# Mutating a nanobody against glyoxalase I

The target is glyoxalase I from Gammaproteobacteria.

Target sequence: MKTSDPQENAVKKLLSELEVELRRQNLWESAPPSSHQLSSTEPFCVDTLSLPQWLQWIFIPRIKAIMDGGGVLPSNCEIAPYAEQVLPEVPEYTDRVQNLIEKIDTKLS

Starting nanobody, numbered sequentially like the target: QVQLVESGGGLVQAGGSLRLSCAASGFSISLYTMYWYRQAPGKEREWVAAIDPDGEYTEYADSVKGRFTISRDNAKNTVYLQMNSLKPEDTAVYYCYVIGDSQYWGQGTQVTVSA

Every structure and binding effect described here is computed rather than measured.

## The CDR loops and the target's P32 and A65

Y35R likely makes the nanobody a looser binder than the starting design, our first reference. The nanobody's Y35, in CDR1, rests against target P32 and W57, whereas the arginine mutant cannot be placed reliably on the target. A proline and a tryptophan offer a largely nonpolar surface, which presumably suits a ring better than a flexible, charged side chain.

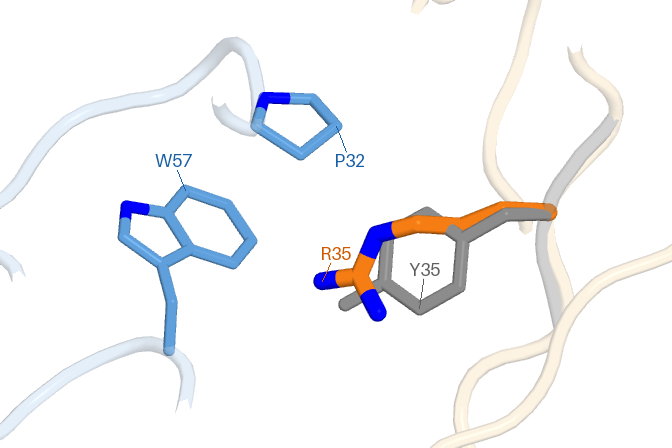
Y35R laid onto the reference pose beside target P32 and W57, with the old side chain gray, the new one orange and target residues blue. Dashes in these pictures mark polar contacts in a single prediction; a bond that most other predictions lack is treated as absent in the text.

Introduced into CDR3, D101P compromises the predicted affinity. The aspartate only grazes target R62, A65 and I66, yet with proline the binding mode becomes uncertain. Such light contacts explain little, though proline may restrict the loop's backbone unfavorably.

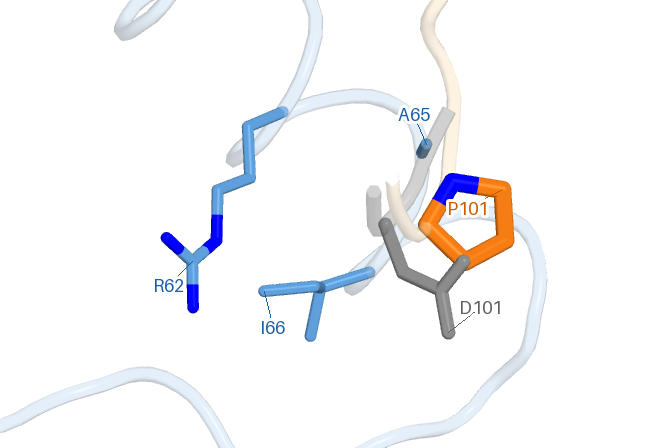
D101P laid onto the reference pose, near target R62, A65 and I66.

Against the reference, the Y32R + E59F mutant is predicted to bind more weakly. In the reference, Y32 of CDR1 leans on target A65, and E59 of CDR2 just brushes target S30. The mutant has no dependable pose, and we cannot divide the blame between its two mutations.

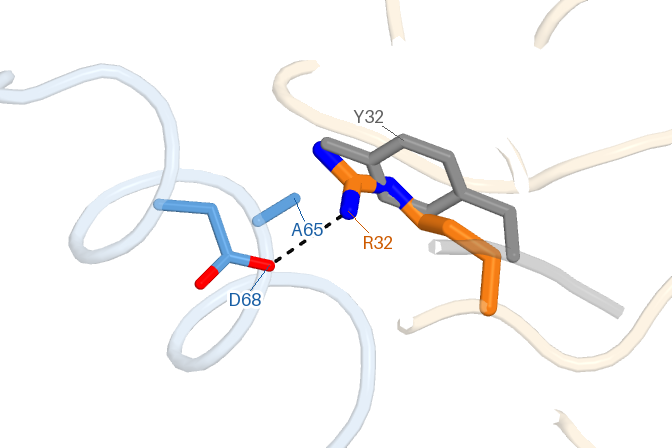
The Y32R mutation, with target A65 and D68.

E59D likely loosens binding. It keeps the charge and removes just one methylene from a side chain that hardly reaches target S30, but the model no longer settles on a pose. Reach may matter here, although that faint contact is thin evidence.

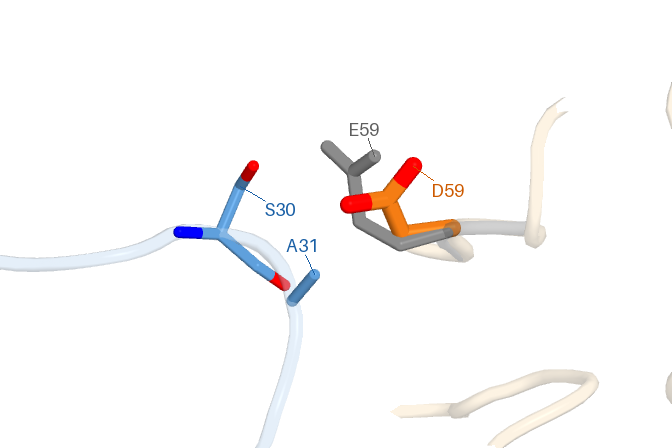
E59D laid onto the reference pose, near target S30 and A31.

Together, Y35F + G100R greatly improve the predicted affinity. The nanobody's F35 keeps the ring against target P32 and W57, so the hydroxyl seems dispensable. In CDR3, G100 only skimmed target P61, R62 and A65, whereas R100 lies against A65 and forms a salt bridge with target D68.

The pose also shifts. The backbone of nanobody L31 gains a hydrogen bond to target K64, and nanobody Y32 trades its packing against target A65 for a hydrogen bond to that residue's backbone. Framework Y37 gives up its hydrogen bond to the target P33 backbone and its contact with S34, and settles on P32. The salt bridge is an attractive explanation, but this comparison isolates neither mutation. Both carry forward in the new reference.

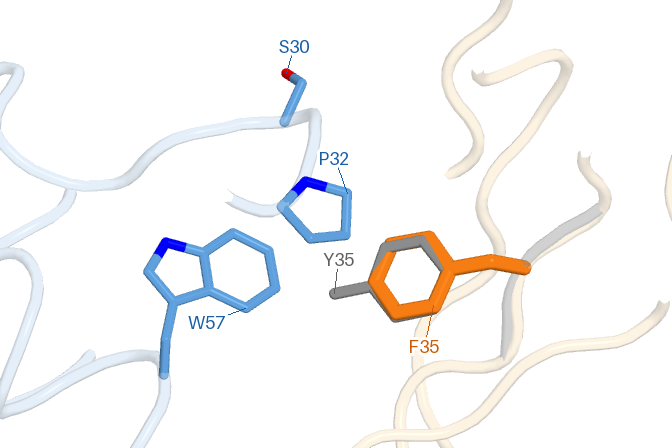
Y35F with target S30, P32 and W57, the old nanobody laid onto the new pose.

## CDR3 and the target's P32 to S39 stretch

Compared with this reference, Y97I is predicted to bind far more weakly. In the shifted pose, the nanobody's Y97 sits against target P32, and with isoleucine the complex becomes uncertain. Hydrophobicity alone is apparently not enough: a short, branched side chain cannot present a flat face to the proline.

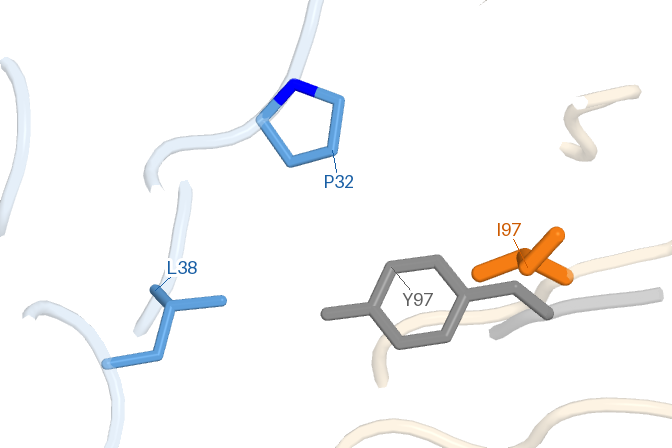
Y97I, with target P32 and L38.

Q103S likely makes a looser binder. The nanobody's Q103 hydrogen-bonds to target S35, including its backbone, and to S39, while lying against S35 and L38. Serine retains only a glancing contact with L38. It is polar, but probably too short to reach those partners.

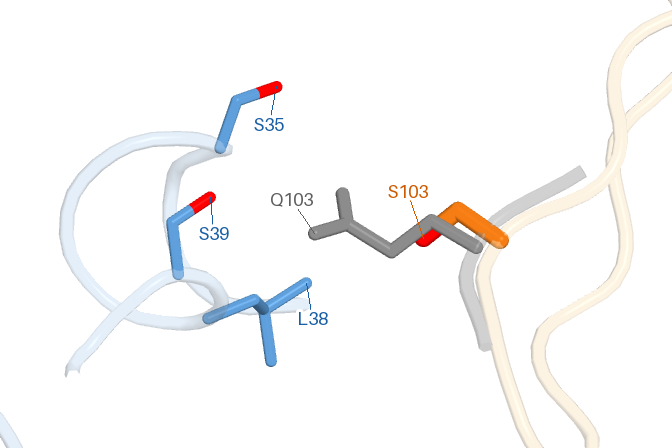
Q103S, with target S35, L38 and S39.

With Y97Q, the predicted affinity is severely compromised. Glutamine makes no persistent contact with the target, and although framework W47 picks up target P32, that evidently does not compensate. Taken with the isoleucine mutant, this suggests that nanobody position 97 needs a broad ring against the proline.

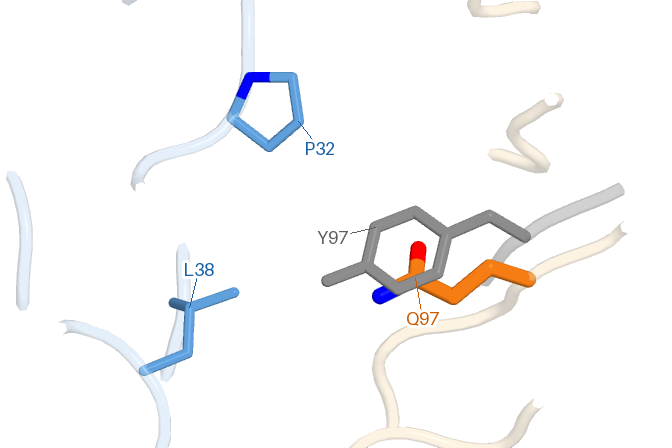
Y97Q, with target P32 and L38.

The Q103N mutant is expected to bind far more weakly than the reference. Asparagine keeps the amide but loses the hydrogen bonds to target S35 and S39, and only grazes L38. Nanobody I99 also loses its contact with L38. As with serine, the likely problem is reach, since a polar group helps only if it arrives at its partner.

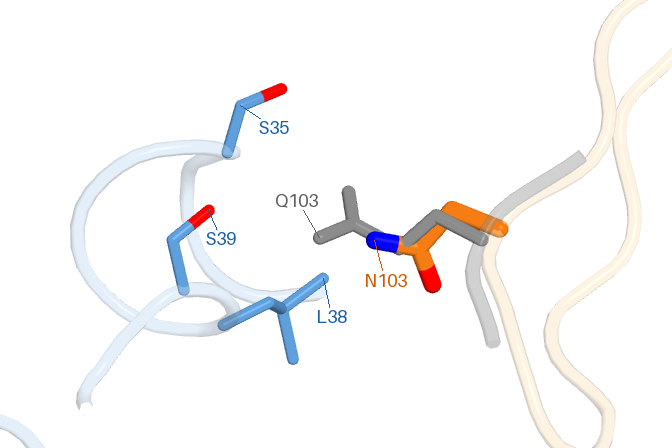
Q103N, with target S35, L38 and S39.

## CDR2 and the target's R23

Y57R likely makes the nanobody a tighter binder. The tyrosine in CDR2 lies against target R23, and the arginine keeps that contact while bringing two positive charges close together. Arginines can stack through their flat guanidinium groups, but the contacts do not really explain the gain. R57 carries forward in the new reference.

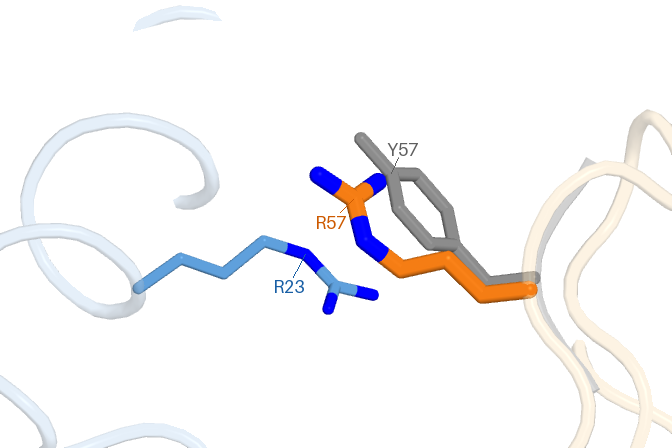
Y57R, beside target R23.

## CDR1, CDR3 and the target's D68

L31I leaves the predicted affinity about the same. In CDR1, leucine and isoleucine both make the backbone hydrogen bond to target K64 and both touch D68. Isoleucine adds some packing against K64 with no clear benefit, so the reference keeps L31.

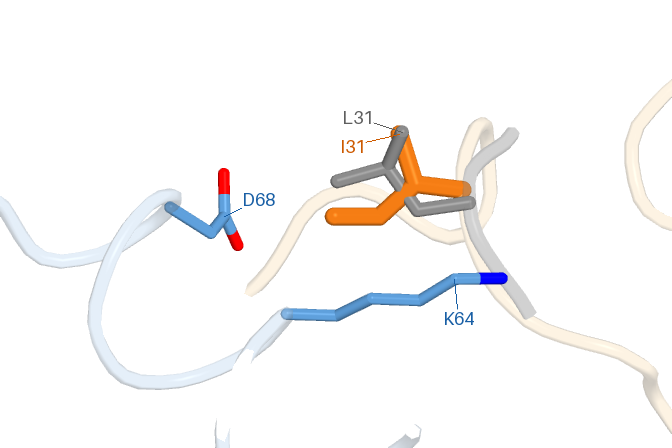
L31I, with target K64 and D68.

Relative to the reference, L31G + R100Q is predicted to bind far more weakly, and no reliable pose emerges. Glycine removes the side chain that meets target D68, and glutamine removes the charge that pairs with it. Either or both could be responsible.

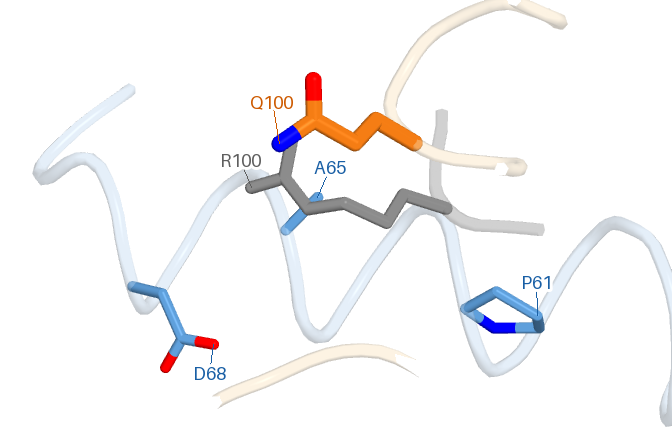
The R100Q mutation, with target P61, A65 and D68.

R100V on its own likely makes a much looser binder, again without a trustworthy pose. Valine has neither the length to extend along target A65 nor the charge to pair with D68. This mutant does isolate the nanobody's R100, and it supports the idea that a long, positive side chain anchors this part of the interface.

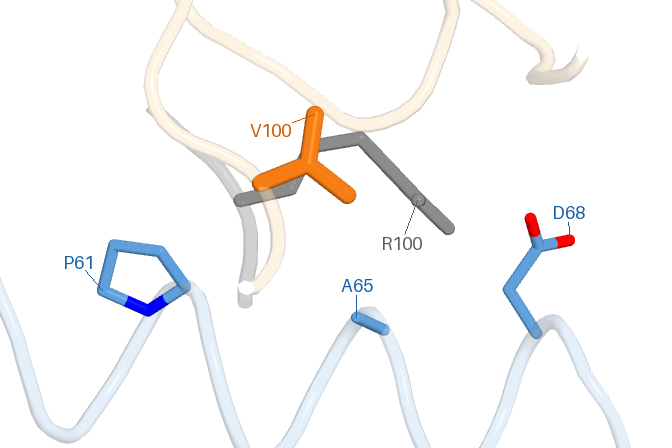
R100V, with target P61, A65 and D68.

## CDR2 and the target's S30

Introducing E59L sharply lowers the predicted affinity. The nanobody's E59 now rests against target S30, and the leucine mutant cannot be positioned with any certainty. A nonpolar side chain may be poorly suited to this polar spot.

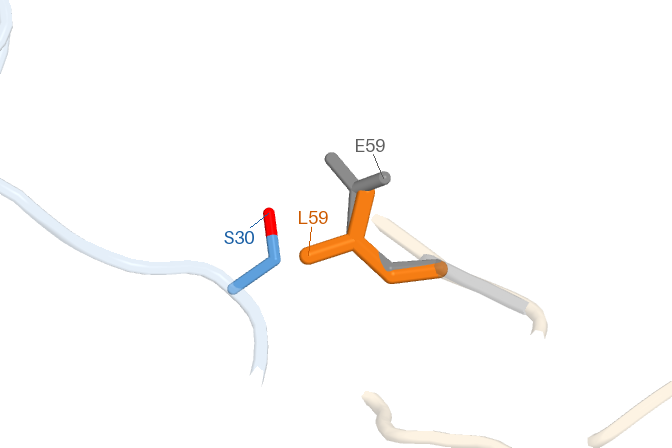
E59L laid onto the reference pose, beside target S30.

The E59R mutant is predicted to bind far more weakly than the reference. The arginine keeps the contact with target S30 and even hydrogen-bonds to its backbone, but it comes close to the positive target R23, and nanobody I99 loses contact with target P61. Repulsion may outweigh the new bond, perhaps more so with the nanobody's R57 already beside R23. Since aspartate also fares worse, glutamate's length and charge both seem to count.

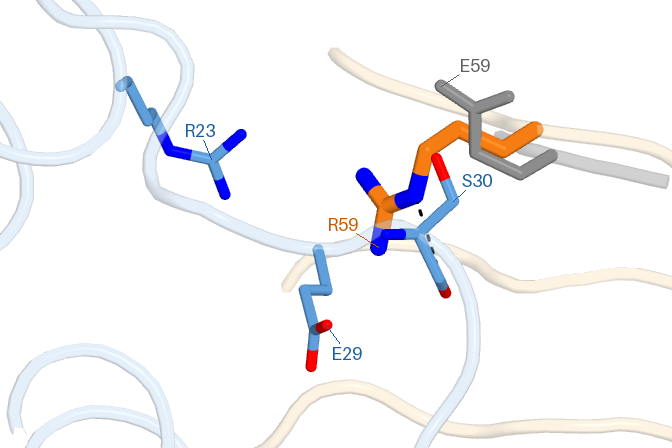
E59R, with target R23, E29 and S30.

## CDR1 and the target's P61 to D68 helix

Y32Q likely tightens binding. The nanobody's tyrosine lies against target K64 and hydrogen-bonds to the A65 backbone, while glutamine bonds to the backbone of target P61 instead. Elsewhere in CDR1, the S28 backbone gains a hydrogen bond to target D68, and L31 now lies against K64. A slimmer, neutral side chain may let the loop sit more snugly on the helix. Q32 is carried forward.

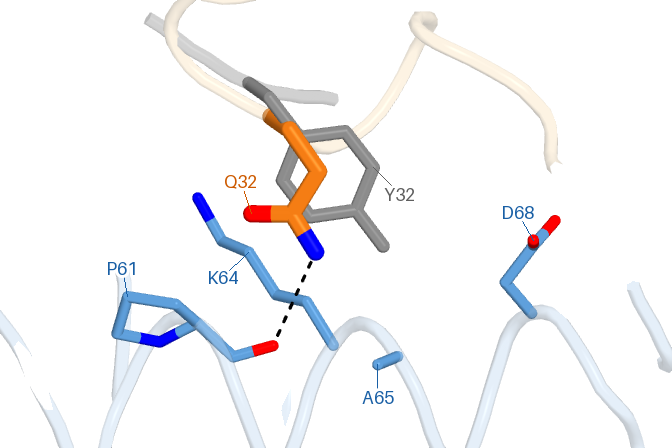
Y32Q, with target P61, K64, A65 and D68.

## What this target wants from a binder

The best design carries Y32Q + Y35F + Y57R + G100R. It is predicted to bind far better than the starting nanobody, and its interface is modelled with confidence.

Final sequence: QVQLVESGGGLVQAGGSLRLSCAASGFSISLQTMFWYRQAPGKEREWVAAIDPDGERTEYADSVKGRFTISRDNAKNTVYLQMNSLKPEDTAVYYCYVIRDSQYWGQGTQVTVSA

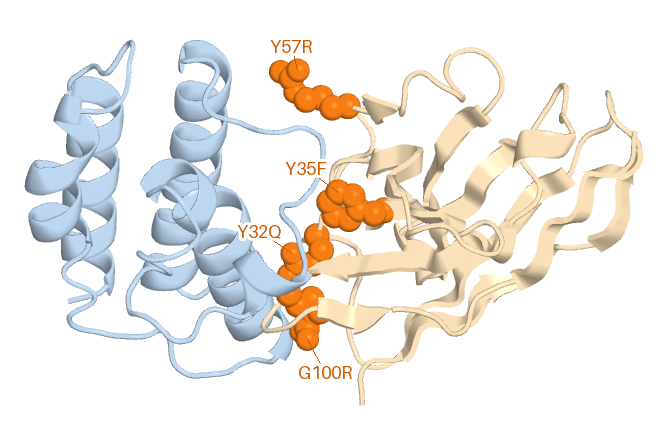
The final complex, with the target pale blue, the nanobody pale orange and the side chains that differ from the start as orange spheres.

The predictions favor a nonpolar, largely aromatic surface around target P32, supplied by the nanobody's F35, Y37, Y97 and I99, with F35 and I99 also meeting target W57. On either side they favor long polar side chains: arginine at nanobody position 100 to pair with target D68, and glutamine at 103 to reach target S35 and S39.

Along the target helix bearing K64, the models prefer glutamine to tyrosine at nanobody position 32 and accept leucine or isoleucine at 31. In CDR2, they favor glutamate at 59 against target S30 and arginine at 57 beside target R23, which also forms a salt bridge with nanobody D52.

In the nanobody, the predictions argue against giving up the rings at 35 and 97, shortening Q103, stripping R100 of its charge and length, or putting proline at 101. They also disfavor every replacement tried for E59, even the conservative aspartate.